The surface this antibody covers, on an actinomycete nuclear transport factor 2 family protein, is part helix and part loop. The helical part offers small and greasy side chains with a lysine among them; the loops carry charges of both signs, and the chain ends in an acid. Structures and outcomes alike are computed, with no binding measured, so whether any design here really binds is unknown.

Target sequence: MLHVPGRSTNTGDHAGREAVVGFVVKAATLSQGTLKLHVHRVLADDEAAVALATYTATRPDREVPLENNLAHVITMRDGRIAESWLHSRDQYEVDAFWGE
Starting antibody, VH then VL: VH: EVQLQQSGPELVQPGASVKISCKTSGYTSTSYRMHWVKQSHGKSLEWIGGIRPDTGKTSYKQSFKDKATLTVDKSSSTAYMELNSLTSEDSAVYYCATGNLKYWGQGTLVTVSA VL: DILLTQSPAILSVSPGERVSFSCRASQSILNGIHWFQQRINGSPRLLIEYSLFRASGIPSRFSGSGSGTDFTLTINSVESEDIADYYCQQSFNILATFGSGTKLEIK

Residues are numbered sequentially along each chain. In the starting design, VH faces the target's loops: Y32 (CDR-H1) and N100 (CDR-H3) pack against the target's final residue, E100. R33 (CDR-H1) forms a salt bridge with target D61 but sits near R62, as does R52 (CDR-H2), and like charges repel. VL covers the helical side. L30 (CDR-L1) and F92 (CDR-L3) pack on target Q32, which also takes a hydrogen bond from the F92 backbone. N31 (CDR-L1) lies on V25, Y50 (CDR-L2) on K26 and T29, F53 (CDR-L2) on G22 and V25, and I94 (CDR-L3) on D61. This design is the baseline.

The variant VH S31R/N100S with VL L30G/N31A comes out far behind in the prediction. VH S31 only grazes target E100, while N100 packs on it; VL L30 and N31 rest on Q32 and V25. The variant's predicted complex is too uncertain for its new contacts to be read. Three of the four changes shorten a side chain that was packing, which may cost contact. The baseline stays.

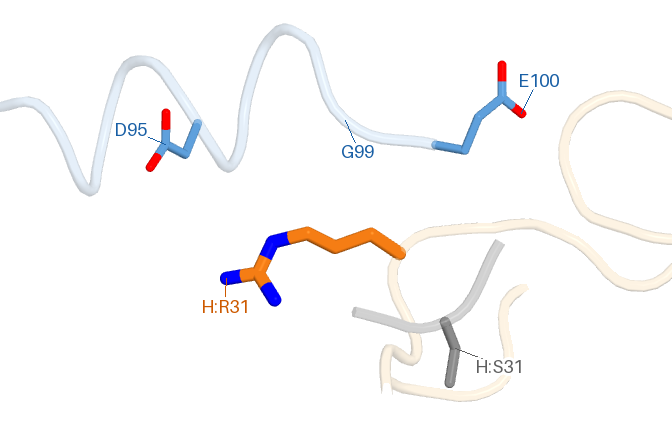
VH S31R laid onto the earlier design's pose, near target D95, G99 and E100, with the old side chain gray, the new one orange and the target blue. Dashes in these pictures mark polar contacts in a single prediction; a bond that most other predictions lack is treated as absent in the text.

VL I94F, a single change in CDR-L3, leaves predicted affinity about the same. Isoleucine packs on target D61; phenylalanine does too, and adds P60. The larger aromatic ring probably accounts for the extra reach, but the prediction gives it no advantage. I94 remains.

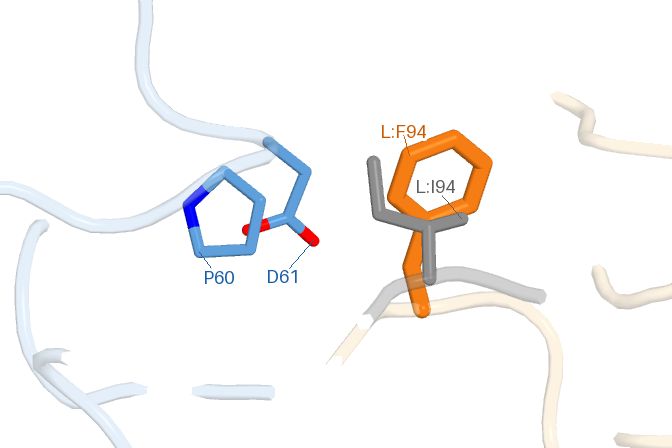
VL I94F beside target P60 and D61.

VH R52Y/N100K with VL N31Y/I94L scores far below the baseline. The change at VH 52 removes a positive charge from near target R62, and N100K sets one near E100, both reasonable on charge alone. VL N31Y puts a much bulkier side chain over V25, and I94L is a modest swap over D61. No dependable pose emerges, so the contacts cannot say which change does the harm. None is kept.

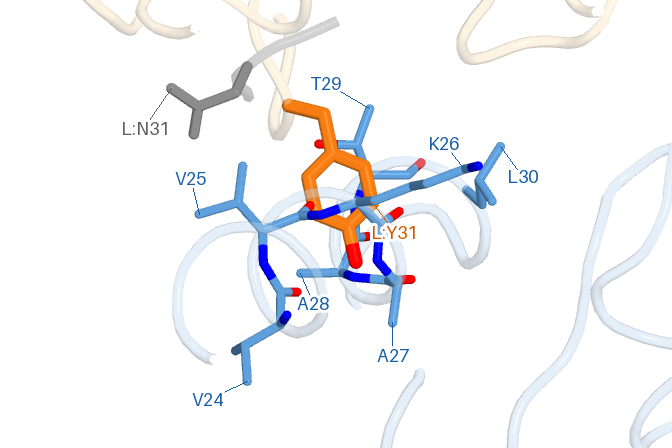
VL N31Y laid onto the earlier design's pose, with target V24, V25, K26, A27, A28, T29 and L30.

VL L30H/Y50D/I94Y is predicted to bind far more weakly. In the baseline these residues pack on target Q32, on K26 and T29, and on D61. Aspartate could in principle attract K26, but it lacks the broad aromatic face of Y50, a plausible loss against T29. The placement of this variant is again unreliable, and the three changes cannot be separated. The baseline is unchanged.

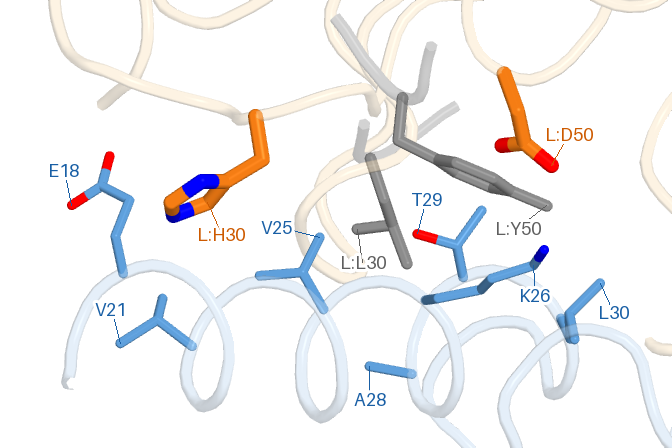
VL Y50D and L30H near target E18, V21, V25, K26, A28, T29 and L30.

VH Y32G, alone in CDR-H1, comes out ahead in the prediction. Y32 packs on target E100, and glycine merely brushes it. Meanwhile VH Y27, also in CDR-H1, gains a hydrogen bond to E100. Removing the large ring may make room for that exchange. G32 is carried forward in the new baseline.

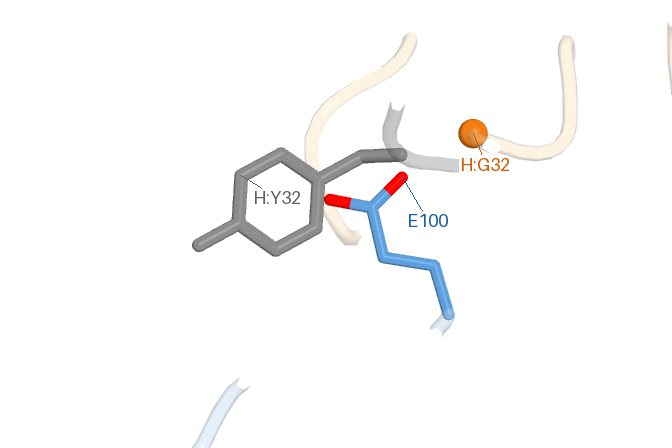
VH Y32G at target E100.

VH N100R with VL N93V/I94W scores below the baseline. R100, in CDR-H3, gains much: hydrogen bonds to target T9 and to the backbone of W98 and G99, and packing on T9 and E100. But it also lies near R59, a like charge. In CDR-L3, W94 loses I94's packing on P60 and D61, and V93 keeps only a light touch on Q32. The salt bridge from VH K57 (CDR-H2) to E63 goes too. Those losses may outweigh the gains, though no single change can be blamed. All three are dropped.

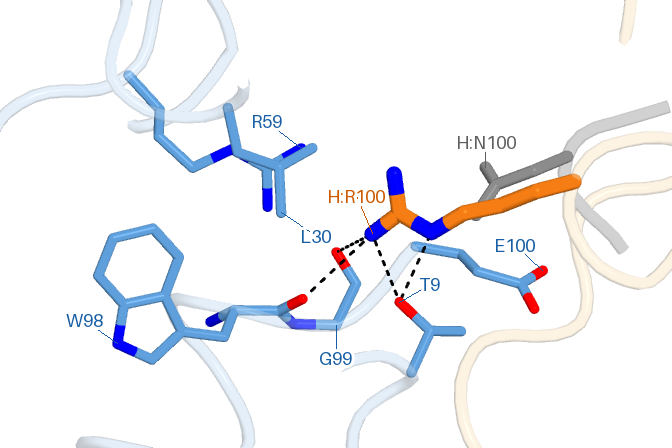
VH N100R among target T9, L30, R59, W98, G99 and E100.

VH T30P, in CDR-H1, is level with the baseline in predicted affinity. Neither threonine nor proline holds a steady contact with the target. Nearby, VH R33 gains a hydrogen bond to the backbone of E100, without a visible benefit in the prediction. T30 stays for now.

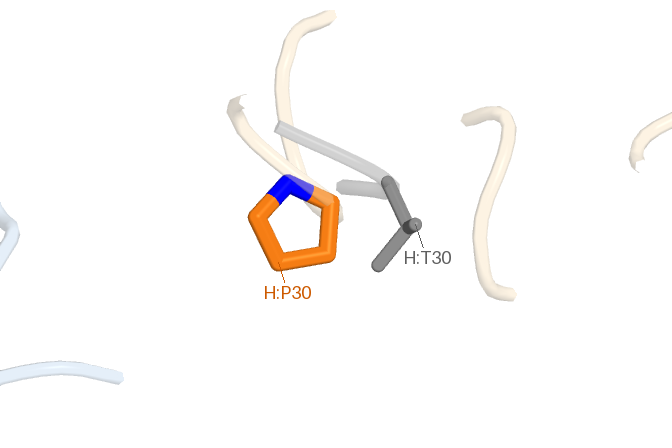
VH T30P, with no target residue close enough to be drawn.

VH T30P with VL L30F/F92P/L95P is predicted to bind more tightly. VL F30 reaches T29 and G33 as well as Q32, consistent with its larger aromatic side chain. P92 gives up F92's backbone hydrogen bond to Q32 but packs on T29, L30, Q32 and P60. The backbone of VL I29 and the side chain of N93 now hydrogen-bond to Q32. VH P30 barely meets R7, and VL P95 makes no steady contact. The gain comes despite losing the VH R33 salt bridge with D61 and VL I94's packing on P60. The four changes share the credit and enter the baseline together.

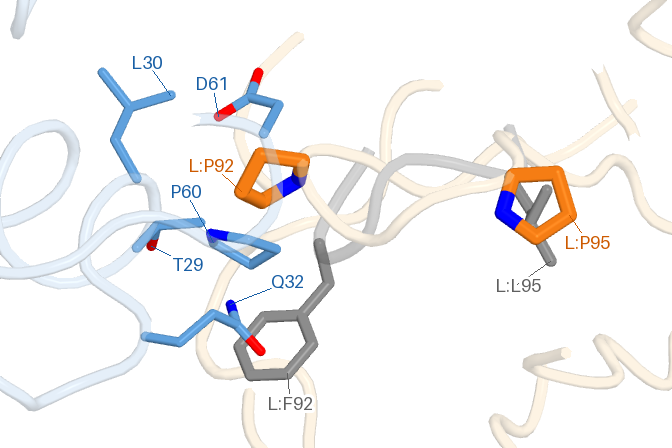
VL F92P and L95P near target T29, L30, Q32, P60 and D61.

VL F30P/Y50G/F53N falls far behind in the prediction. All three positions hold aromatic residues in the baseline: F30 packs on target T29, Q32 and G33, Y50 on K26, T29 and L30, and F53 on G22 and V25. The variant takes all of that aromatic surface away at once, a likely reason for the drop. Its pose is not trustworthy enough to show what replaces it. The aromatics stay.

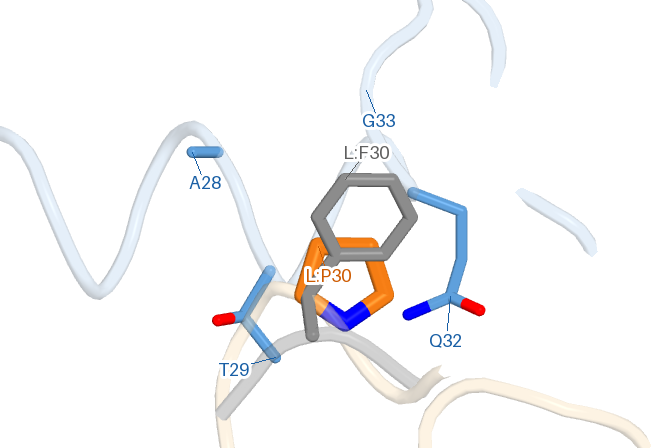
VL F30P laid onto the earlier design's pose, near target A28, T29, Q32 and G33.

VH K57Y with VL F30P/N31R/P92L also has far lower predicted affinity. K57 gives up a positive charge that pairs with target E63, F30 an aromatic ring, and N31, which packs on V25 and hydrogen-bonds to T29 through its backbone, becomes long and charged. P92L swaps one nonpolar side chain for another over T29, L30, Q32 and P60. Charge beside greasy V25 is one plausible problem, but without a settled pose the causes stay tangled. Nothing carries over.

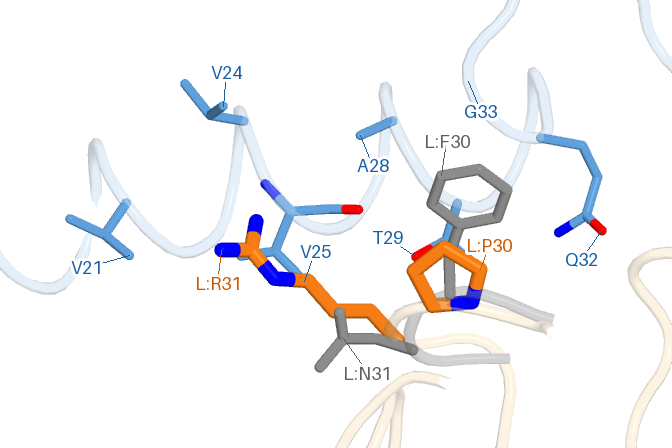
VL N31R and F30P laid onto the earlier design's pose, with target V21, V24, V25, A28, T29, Q32 and G33.

VH S31N/R52Y with VL I94L scores above the baseline. In CDR-H1, S31 hydrogen-bonds to the backbone of target E100; N31 makes that link backbone to backbone and packs on A96. In CDR-H2, R52 has no steady contact, whereas Y52 hydrogen-bonds to R62 and to the backbone of E100, and packs on E100. An uncharged aromatic probably sits more easily beside R62 than another arginine. L94 keeps I94's packing on D61. VH R33 recovers its salt bridge with D61 and packs on E100, while the backbone of VH G99 hydrogen-bonds to E100. All three changes join the baseline, their shares unresolved.

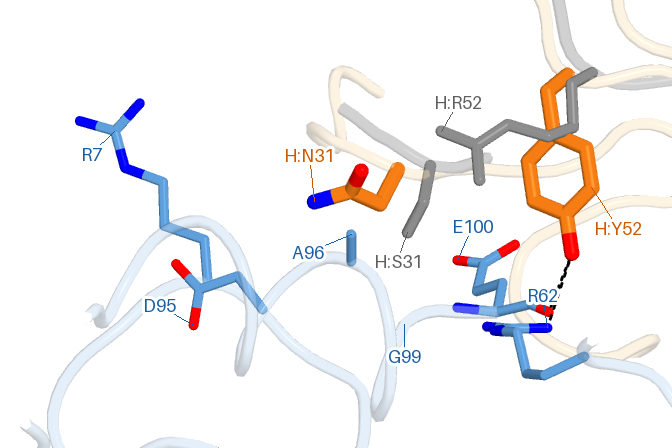
VH S31N and R52Y around target R7, R62, D95, A96, G99 and E100.

VH S29T/N31G/G99K with VL I29L comes out behind in the prediction. G31 has no side chain to pack on target A96, a likely loss, and the backbone link to E100 disappears. K99 also loses its backbone hydrogen bond to E100 and just skims it, despite the opposite charge. T29 makes no steady contact. VH Y27, R33 and Y52 all lose contacts with E100, while VL L29 keeps its backbone bond to Q32. The group is dropped.

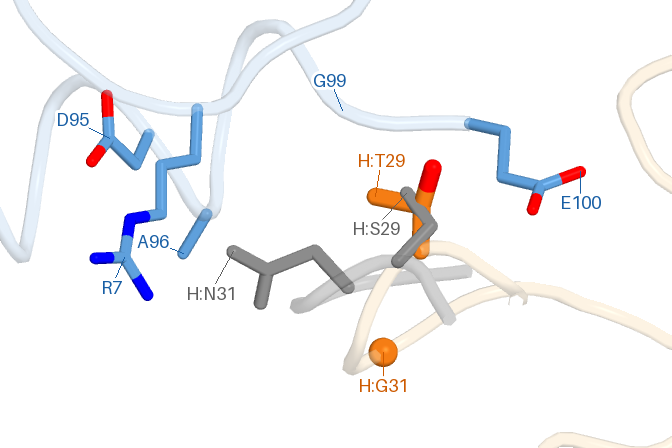
VH N31G and S29T near target R7, D95, A96, G99 and E100.

VH R33H, alone in CDR-H1, is predicted to bind about as well as the baseline. Histidine keeps the backbone hydrogen bond to E100 and the packing there, but not the salt bridge with D61, as its shorter side chain might suggest. The backbone link from VH N31 to E100 is lost, and VL N93 gains packing on P60. R33 is retained.

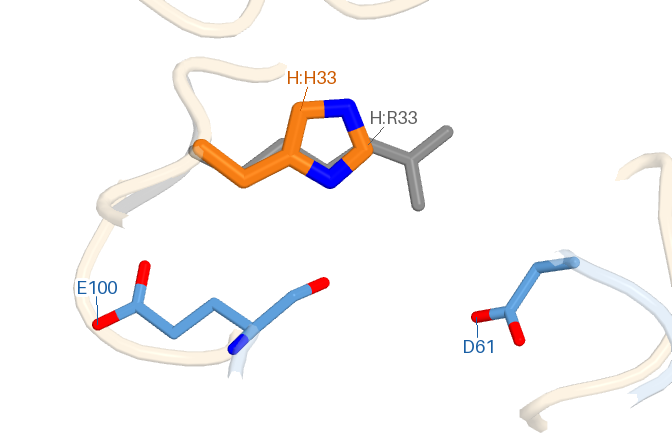
VH R33H beside target D61 and E100.

VH N31L/K57R/N100S has lower predicted affinity. R57 forms a salt bridge with target E63, where K57 had only a glancing touch. L31, however, loses both A96 and the backbone link to E100. S100 hydrogen-bonds to E100 but gives up N100's hydrogen bond to T9, perhaps because serine is shorter. Hydrogen bonds from VH Y27, R33 and Y52 to E100 vanish as well. The baseline holds.

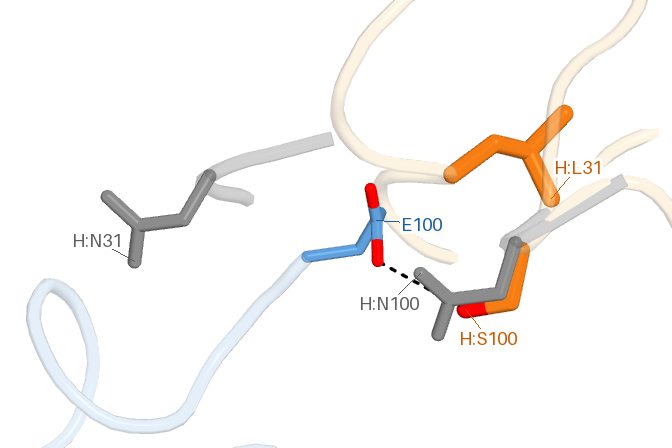
VH N31L and N100S at target E100, with the old binder laid onto the new pose.

VH Y52W/K57N with VL P92R is predicted to bind far more weakly. Y52 is well engaged with R62 and E100, K57 lightly touches E63, and P92 packs on L30, Q32 and P60. Arginine at VL 92 would put a charge among largely nonpolar neighbors, a possible cost. The model finds no convincing arrangement, so blame cannot be assigned. All three are rejected.

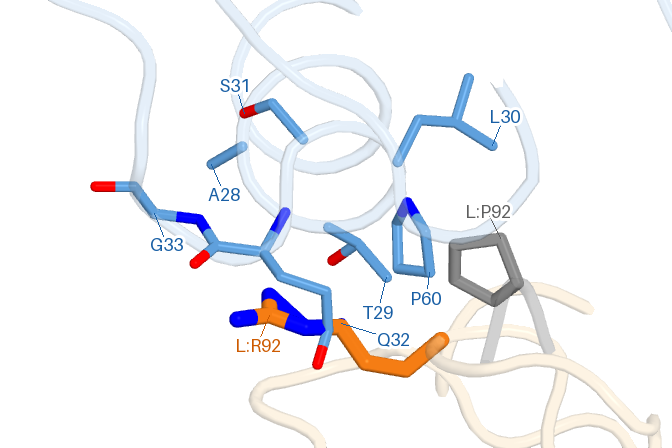
VL P92R laid onto the earlier design's pose, near target A28, T29, L30, S31, Q32, G33 and P60.

VL I29L, a single change in CDR-L1, makes no real difference to predicted affinity. The hydrogen bond to target Q32 comes from the backbone, so it survives a swap between two similar greasy side chains. VL N93 gains packing on P60, with no clear benefit. I29 stays.

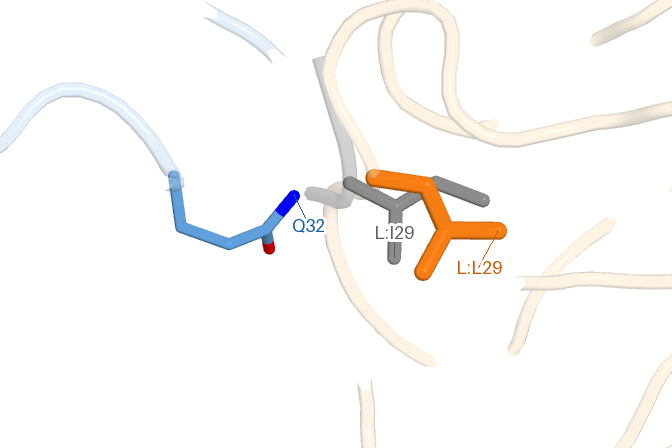
VL I29L at target Q32.

VH G32P with VL F53L/L94K falls far below the baseline in the prediction. K94 packs on target P60 and D61 and adds a salt bridge with D61, as opposite charges allow. Yet L53 retains G22 and loses V25, and P32 still only brushes E100. VH Y27 loses its bond to E100, and N31 loses both A96 and its backbone link to E100. These losses point the right way, but do not fully explain so large a drop. None of the changes is kept.

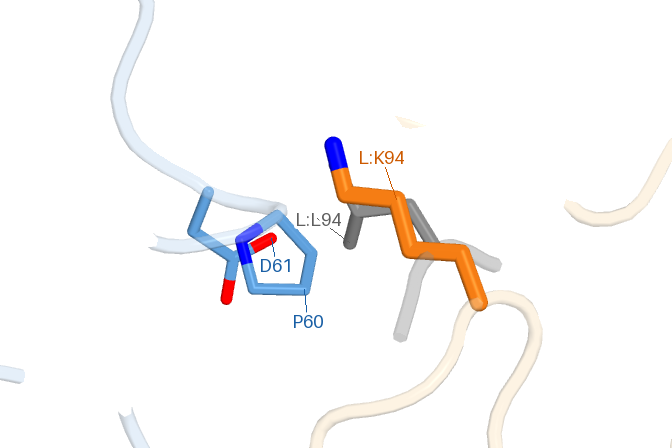
VL L94K beside target P60 and D61.

The overall best is therefore the variant that brought in VH S31N/R52Y and VL I94L, on top of VH T30P/Y32G and VL L30F/F92P/L95P. It is predicted to bind far more tightly than the starting design, with moderate confidence in its modelled interface.

Final antibody, VH then VL: VH: EVQLQQSGPELVQPGASVKISCKTSGYTSPNGRMHWVKQSHGKSLEWIGGIYPDTGKTSYKQSFKDKATLTVDKSSSTAYMELNSLTSEDSAVYYCATGNLKYWGQGTLVTVSA VL: DILLTQSPAILSVSPGERVSFSCRASQSIFNGIHWFQQRINGSPRLLIEYSLFRASGIPSRFSGSGSGTDFTLTINSVESEDIADYYCQQSPNLPATFGSGTKLEIK

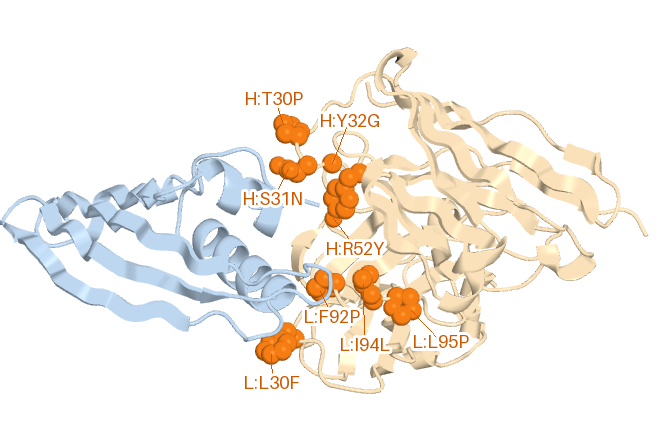
The whole final complex, with the target pale blue, the binder pale orange and the side chains changed from the start as orange spheres.

For this target, the predictions favor a VH that surrounds E100 with hydrogen bonds and close packing. Y27, N31, R33, Y52, G99 and N100 do this together. Glycine at VH 32 is the clearest single lesson, since it was tested alone. Position 31 favors asparagine; arginine, glycine and leucine all appear in losing groups. Tyrosine at 52 suits the space between R62 and E100, although it also appears in one losing group. Asparagine at 100 is worth keeping, as serine, lysine and arginine there never accompany a gain. The R33 salt bridge with D61 looks dispensable, because histidine does about as well.

On the VL side, the predictions favor broad aromatic packing over the helix and Q32: F30, Y50 and F53. N31 should remain a modest polar residue over V25, and P92 a compact nonpolar one against L30, Q32 and P60. Position 94 wants a medium greasy side chain near D61; phenylalanine is tolerated there, while tryptophan, tyrosine and lysine occur only in losing groups. E49, in the VL framework, pairs with K26 and was never varied.

What to avoid is stripping the aromatics from VL, placing arginine at VL 31 or 92, and trading away the E100 contacts for one new salt bridge elsewhere. Most of these cautions come from changes made together, so they are leads to test one at a time.